Mutating a minibinder against a bacterial DUF488 domain-containing protein

Target sequence: MKTSYYFSNRIREHGLNLVAVSNSYPRHLPWLKEARQYRKLCPGWSLVKGYKKHNISWPNYLEIYHEDILDKLDPETVYSDLGDNAIILCWEKPGKLCHRRLIADWLYDHLRIRVNEL

Starting binder, 85 residues: NSLSNLIELIELLRSKGKEEHAQEILNFQKYNLGMVSIEDLEAAVGKSDEETDQIAFDAALFLKNYFPEEEFDPEILAAIEKVLQ

Backbone model:
């Protein structure tokens, strides 16, 4: 299992199980046509907008994402739903703050599964 | 709202002859909302919900990532950022 973003050159070569965790994504692009959306991990719009408008700090985004999303989910069920070969995708380039890395940390904390950025 | 700002961005792109850029925004809207034309988007502005607003925001993110930054003059960049506010 890995994390990446929609415009990575590497997902075009490895993209057997691409999983979008944003509420929309460029699903018409050739390398994303077989991608699927996993809505249970998608952040709410008010959280995304609050963070973008600087009304919510990153530490507060993290707390809210855990409270609203991760704390309500069973990590083993999510791992089974995604599959071990999944590449979890969102919009932000590597090194930018993104909820895909919160998902990765959560899977490690509960299941000891290392989910590296591709 | 982000949808009305997206429509302004599409109109600006077309006014500058950036038809491919405008079409890729419409492709994004088509595959995420089923809205095929700028007229469909205009009809939706008064009925806009959170999902429609989020998809309009994401359309601007898509445009910004899909095309090289060199293809955006300062006026286009400002219109993109207006959608992203």
């Amino acid at each position: 299992m890995k994390t990446s973003y929609y415009f990575s050159n590497r997902i075009r070569e490895h993209g057997l199980n691409l999983v979008a965790v944003s509420n929309s994504y460029p699903r018409h692009l050739p390398w994303l046509k077989e991608a699927r959306q996993y809505r249970k991990l998608c952040p709410g719009w008010s959280l995304v907008k609050g963070y973008k408008k600087h009304n919510i700090s990153w530490p507060n985004y993290l707390e809210i994402y855990h409270e609203d999303i991760l704390d309500k989910l069973d990590p083993e069920t999510v791992y089974s739903d995604l599959g071990d070969n999944a590449i979890i995708l969102c919009w932000e380039k590597p090194g930018k703050l993104c909820h895909r890395r919160l998902i990765a940390d959560w899977l490690y904390d509960h299941l000891r599964i290392r989910v590296n950025e591709l | 709202n982000s949808l009305s700002n997206l429509i302004e961005l599409i109109e600006l792109l077309r006014s500058k002859g950036k038809e491919e850029h405008a079409q890729e925004i419409l492709n994004f809207q088509k595959y995420n909302l089923g809205m095929v034309s700028i007229e469909d988007l205009e009809a939706a502005v008064g009925k806009s919900d959170e999902e429609t607003d989020q998809i309009a925001f994401d359309a601007a993110l898509f445009l910004k990532n899909y095309f090289p930054e060199e293809e955006f003059d300062p006026e286009i960049l400002a219109a993109i950022e207006k959608v992203l506010q």

The site on the target is mostly loops. One runs from N23 through H28 and L29, others supply the aromatic F7 and W91, and a helical stretch adds W45 and K52. The starting binder meets this surface with helices 2 and 4.

All structures and outcomes here are computed predictions, untested by experiment. Each variant is made from, and compared with, the best design so far, called the working design.

1. Problem: Is Y31D, in binder helix 2, predicted to give a better, worse or equivalent binder? Solution: A worse one, so Y31 stays. The tyrosine lies against target R27 and H28. Aspartate forms hydrogen bonds to H28 instead, but both it and binder N32 lose the packing against R27. The new bonds apparently do not repay that loss.

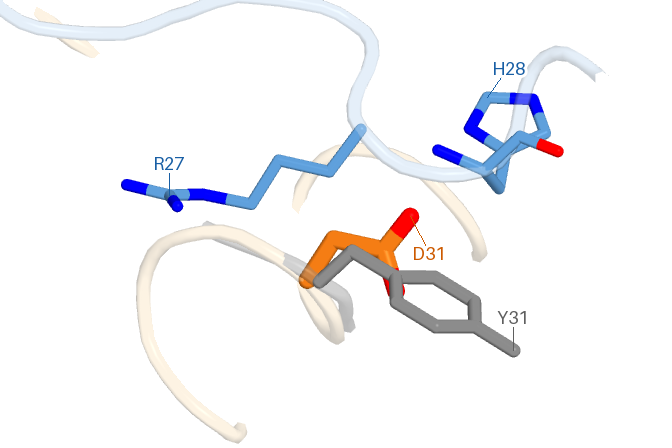
Y31D, with the old side chain in gray, the new one in orange, and target R27 and H28 in blue. Dashes in these pictures mark polar contacts in a single prediction; the text counts only contacts that most of the models share.

2. Problem: With the working design as the bar, is E24F in helix 2 predicted to clear it? Solution: No, it falls far short. Binder E24 hydrogen-bonds to target H28. With phenylalanine the binder cannot be placed reliably, so a poor fit of the bulky ring is only a possible explanation.

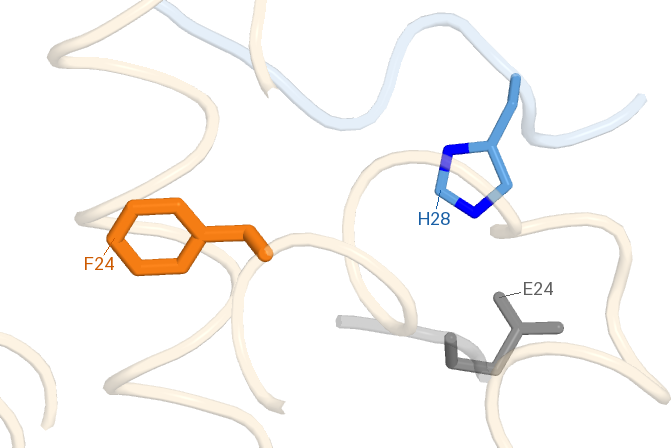
E24F laid onto the earlier design's pose, beside target H28.

3. Problem: Does predicted binding improve with N32D in helix 2? Solution: No, it gets worse. Asparagine rests against target S24 and R27 and hydrogen-bonds to the backbone of Y25. Aspartate exchanges all this for a salt bridge to R27. The amide, which can donate a hydrogen bond as well as accept one, seems to suit this loop better.

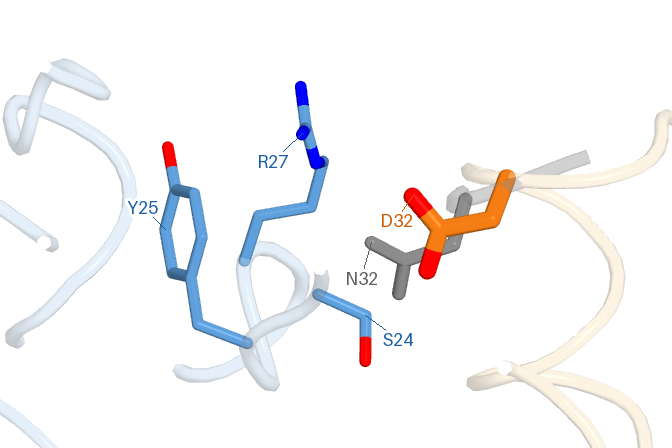
N32D with target S24, Y25 and R27.

4. Problem: Would the E24R variant be expected to bind better or worse than the working design? Solution: Far worse. Arginine only grazes target H28, where glutamate makes a hydrogen bond, although binder N32 gains a hydrogen bond to target R27. A long, positive side chain may be unwelcome beside a loop that already carries an arginine.

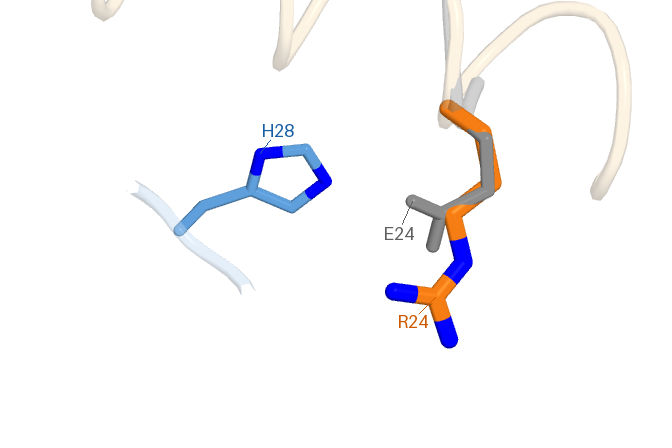
E24R next to target H28.

5. Problem: If helix 4 carried F62W, would predicted binding get stronger? Solution: No, it would weaken greatly. Binder F62 nestles among target F7, P26, H28, L29 and W91, and the variant has no dependable bound arrangement. This largely hydrophobic pocket probably lacks room for tryptophan's double ring.

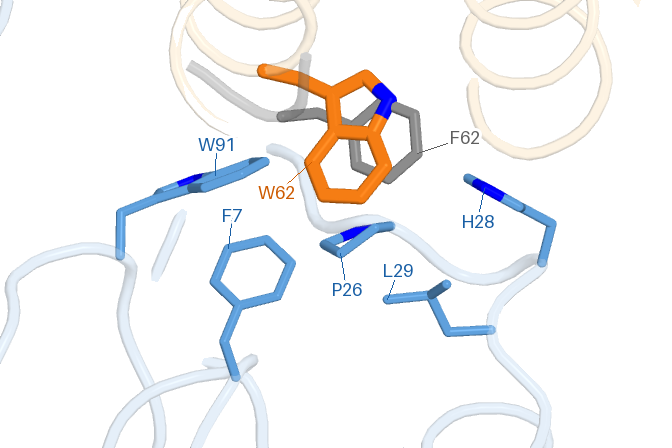
F62W among target F7, P26, H28, L29 and W91.

6. Problem: Is the E24A variant computed to be better, worse or equivalent? Solution: Equivalent, and the working design keeps E24. Alanine makes no lasting target contact. Binder N27 and N32 lose packing against target H28 and R27 respectively, while binder D53 gains it against target W45. The E24 hydrogen bond thus looks dispensable, suggesting that phenylalanine and arginine suffer from the bulk or charge they bring.

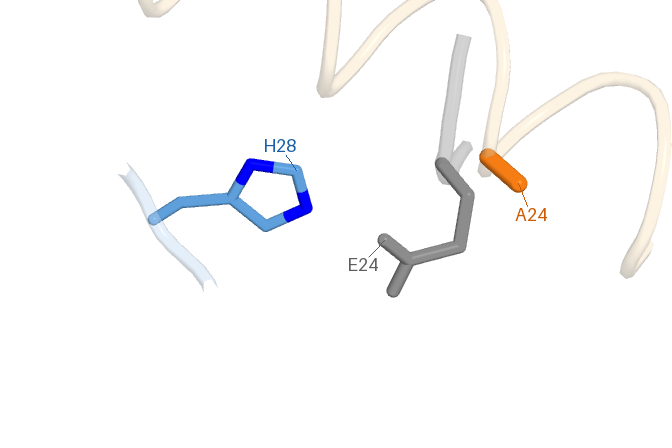
E24A beside target H28.

7. Problem: Is Y66N, in helix 4, predicted at least to match the working design? Solution: No, it misses by a wide margin. Binder Y66 leans on target F7 and L29, and with asparagine the binder's placement becomes uncertain. A short polar amide is probably a poor cover for those hydrophobic side chains.

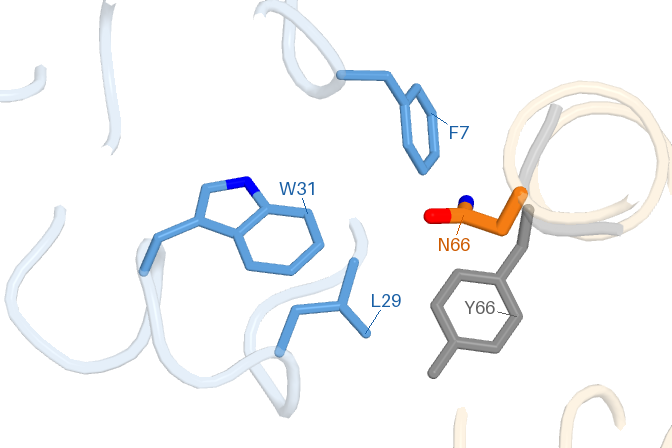
Y66N laid onto the earlier design's pose, with target F7, L29 and W31.

8. Problem: Is the binder expected to bind better with A60G in helix 4? Solution: No, about the same, and A60 stays. Neither residue holds a contact with the target. Glycine tends to loosen helices, but no clear cost shows here.

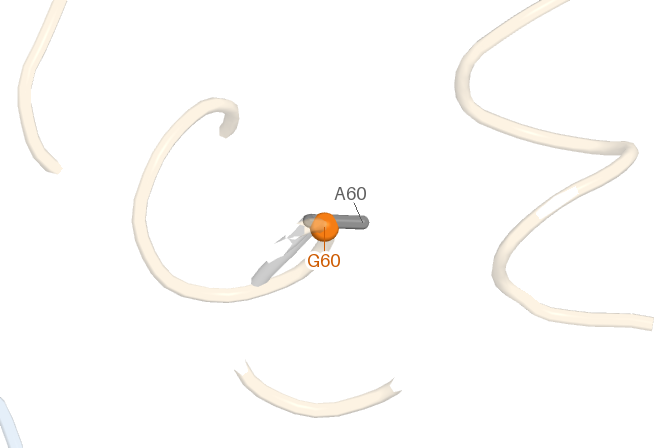
A60G, with no target residue near enough to draw.

9. Problem: Would N27H, in helix 2, make modelled binding better or worse? Solution: Much worse. Binder N27 sits against target H28, whereas histidine hardly reaches it, and binder Y31 loses its packing against target R27. The larger, stiffer side chain may disturb how this helix meets the loop.

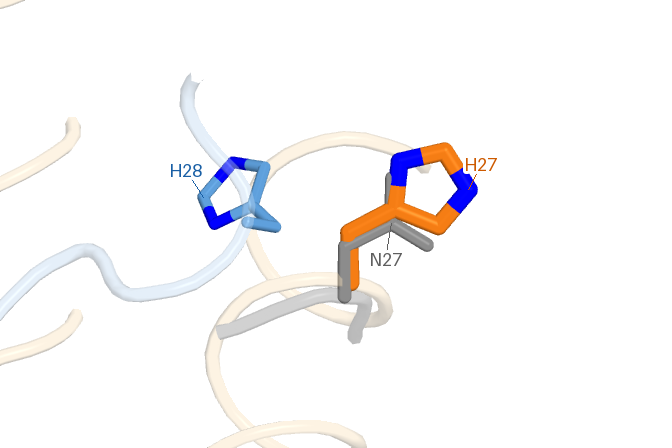
N27H with target H28.

10. Problem: If helix 2 carried F28Y, would predicted binding strengthen? Solution: Yes, and this variant becomes the working design. The ring still packs against target Y25, P26 and W91, while the added hydroxyl hydrogen-bonds to S24 and the Y25 backbone. These bonds appear to outweigh the packing lost between binder N27 and target H28, and between binder D58 and target S24.

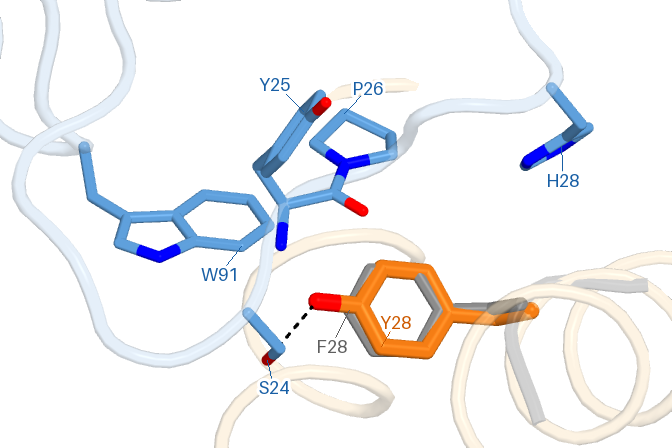
F28Y among target S24, Y25, P26, H28 and W91.

11. Problem: Is adding Q54M, in helix 4, predicted to give a better, worse or equivalent binder? Solution: A better one, so the working design now carries F28Y and Q54M. Glutamine touches target N23 and W45, hydrogen-bonding to N23. Methionine leaves N23 and lies against W45, K49 and K52, where its flexible nonpolar chain plausibly suits the ring and the lysines' hydrocarbon stems. Shifts elsewhere may also matter: binder S2 gains a hydrogen bond to target K53, and binder N27 and N32 gain packing, while binder Y31 and F57 lose some.

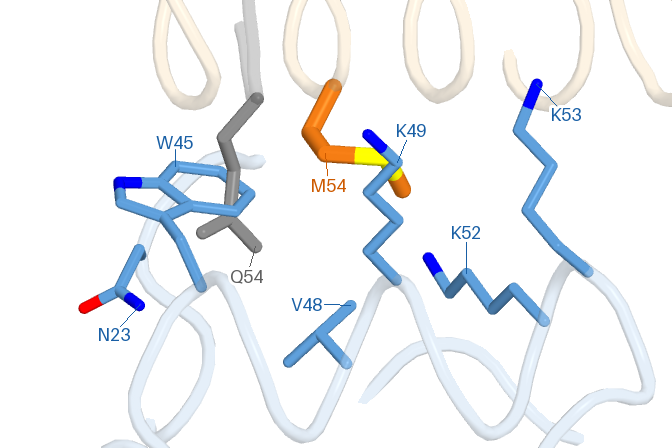
Q54M with target N23, W45, V48, K49, K52 and K53.

12. Problem: Does Y28R meet the bar for predicted binding set by this working design? Solution: No, it falls far below. No trustworthy model of the complex emerges. Arginine can donate hydrogen bonds, but presumably cannot reproduce the fit of the tyrosine ring against target Y25, P26 and W91.

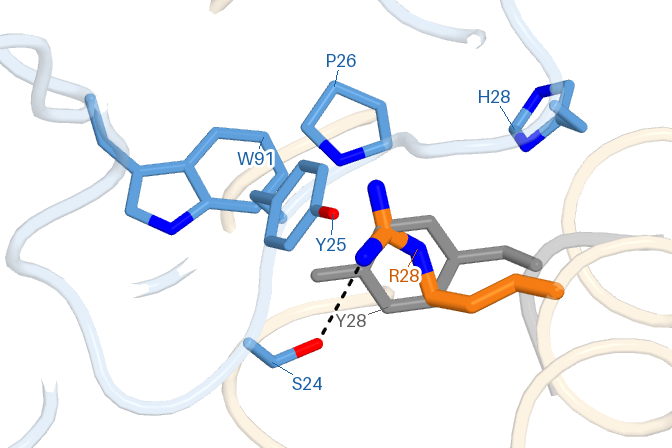
Y28R with target S24, Y25, P26, H28 and W91.

13. Problem: Does computed binding improve with E50D in helix 4? Solution: No, it is about the same, and E50 stays. In the working design, glutamate contacts target W45, S46 and K49 and hydrogen-bonds to S46. The shorter aspartate keeps W45 and loses S46, while both it and binder D53 form salt bridges to K49. The exchange seems roughly even.

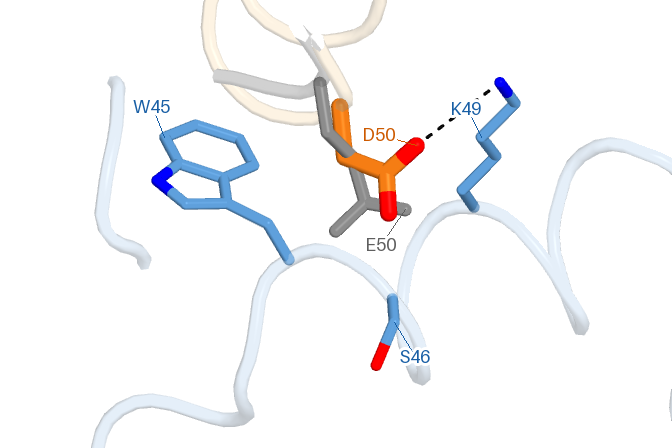
E50D beside target W45, S46 and K49.

14. Problem: Would D58E, in helix 4, be expected to bind better or worse than the working design? Solution: Worse. Aspartate sits against target S24 and W91 and forms a salt bridge with K52. The longer glutamate hydrogen-bonds to N23, S24 and W91, but the salt bridge goes, as does the bond from binder S2 to target K53. Those links to the lysines may be worth more than the new bonds.

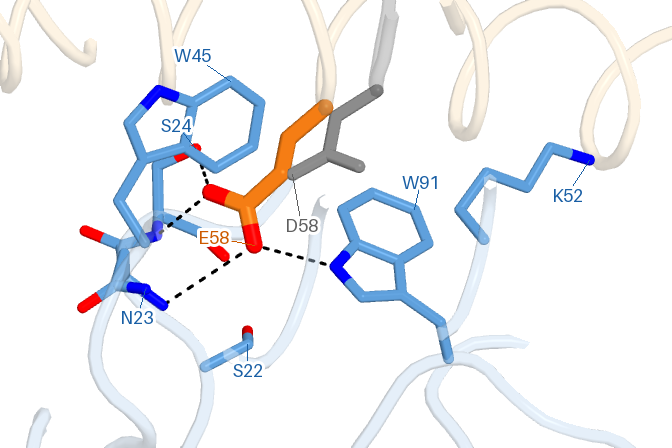
D58E among target S22, N23, S24, W45, K52 and W91.

15. Problem: If the binder carried Y28Q, would modelled binding get stronger? Solution: No, it would weaken sharply. The variant's position on the target is too uncertain to read contacts from. As with arginine, a polar group without an aromatic ring appears insufficient here.

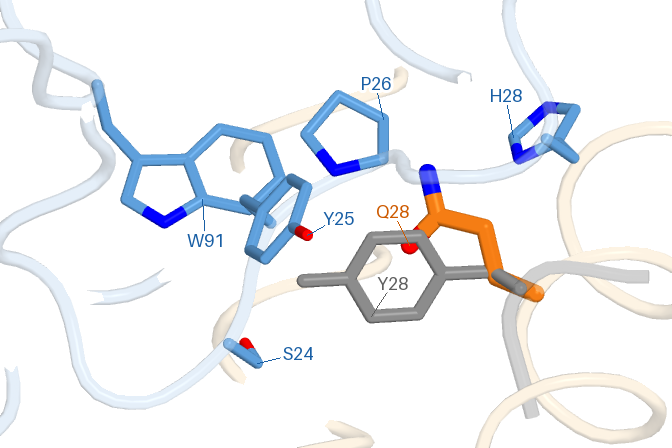
Y28Q with target S24, Y25, P26, H28 and W91.

16. Problem: Is the Y28H variant predicted to be better, worse or equivalent? Solution: Worse, so Y28 stays. The new histidine only brushes target S24, Y25, P26, H28 and W91, without tyrosine's hydrogen bonds, and binder E50 loses its bond to the backbone of target S46. The smaller ring probably cannot fill the space.

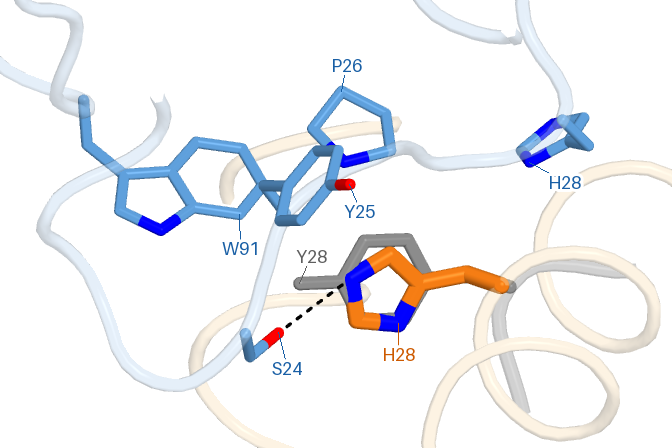
Binder mutation Y28H amid target S24, Y25, P26, H28 and W91.

17. Problem: Is A43K, in helix 3, expected to be at least as good as the working design? Solution: Yes, it roughly matches it, though it is not carried forward. Neither alanine nor lysine engages the target steadily, which likely explains why the added length and charge matter little.

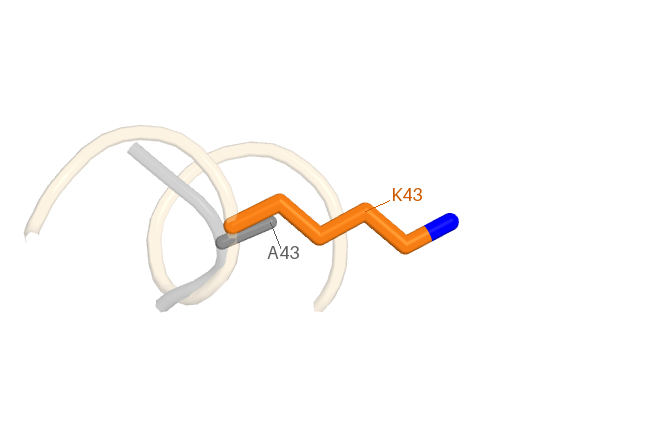
A43K, with no target residue close enough to show.

18. Problem: Is the binder predicted to bind better with S2T in helix 1? Solution: No, about the same, and S2 stays. Serine hydrogen-bonds to target K53, whereas threonine just skims it. That bond seems to contribute little, which points to the lost K52 salt bridge as the likelier cost of D58E.

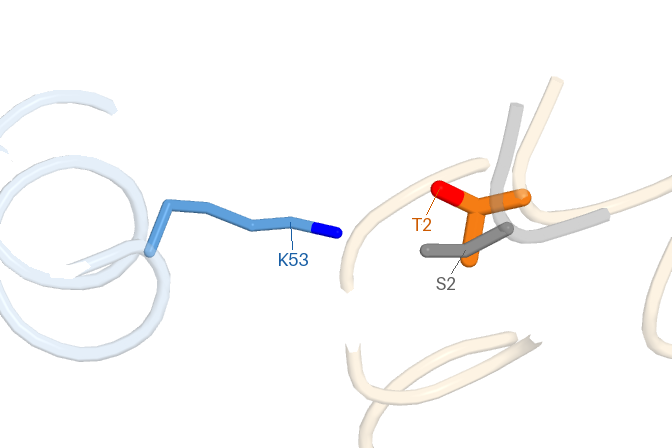
S2T beside target K53.

The best design overall carries F28Y and Q54M. It is predicted to bind far better than the starting binder, and its interface is modelled with confidence.

Final sequence: NSLSNLIELIELLRSKGKEEHAQEILNYQKYNLGMVSIEDLEAAVGKSDEETDMIAFDAALFLKNYFPEEEFDPEILAAIEKVLQ

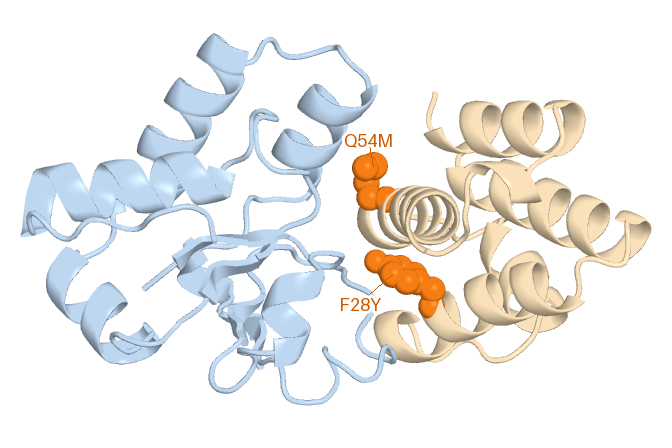
The whole final complex, with the target in pale blue, the binder in pale orange, and the side chains changed by F28Y and Q54M as orange spheres.

What does this target want from a binder? The predictions favor aromatic side chains of the proper size against its loops. At binder position 28, tyrosine does best of those tried, joining packing against target Y25, P26 and W91 with hydrogen bonds to S24 and the Y25 backbone. They also favor phenylalanine at 62, in the pocket lined by target F7, L29 and W91, and tyrosine at 66, over F7 and L29. Binder N27, Y31 and N32, along the target's S24 to H28 loop, each outperform the one replacement tried.

Toward the target's helical stretch, the predictions favor methionine at binder position 54, against W45 and the lysines, and aspartate at 58, paired with target K52. Either acidic residue serves at 50, and positions 2, 43 and 60 tolerate the changes tried. They disfavor phenylalanine or arginine at 24, a larger ring at 62, and swapping the tyrosines at 28, 31 or 66 for smaller polar or charged residues. New polar contacts bring a predicted gain when the residue keeps its packing, as in F28Y, but can accompany a loss when they displace packing or a salt bridge, as in Y31D, N32D and D58E.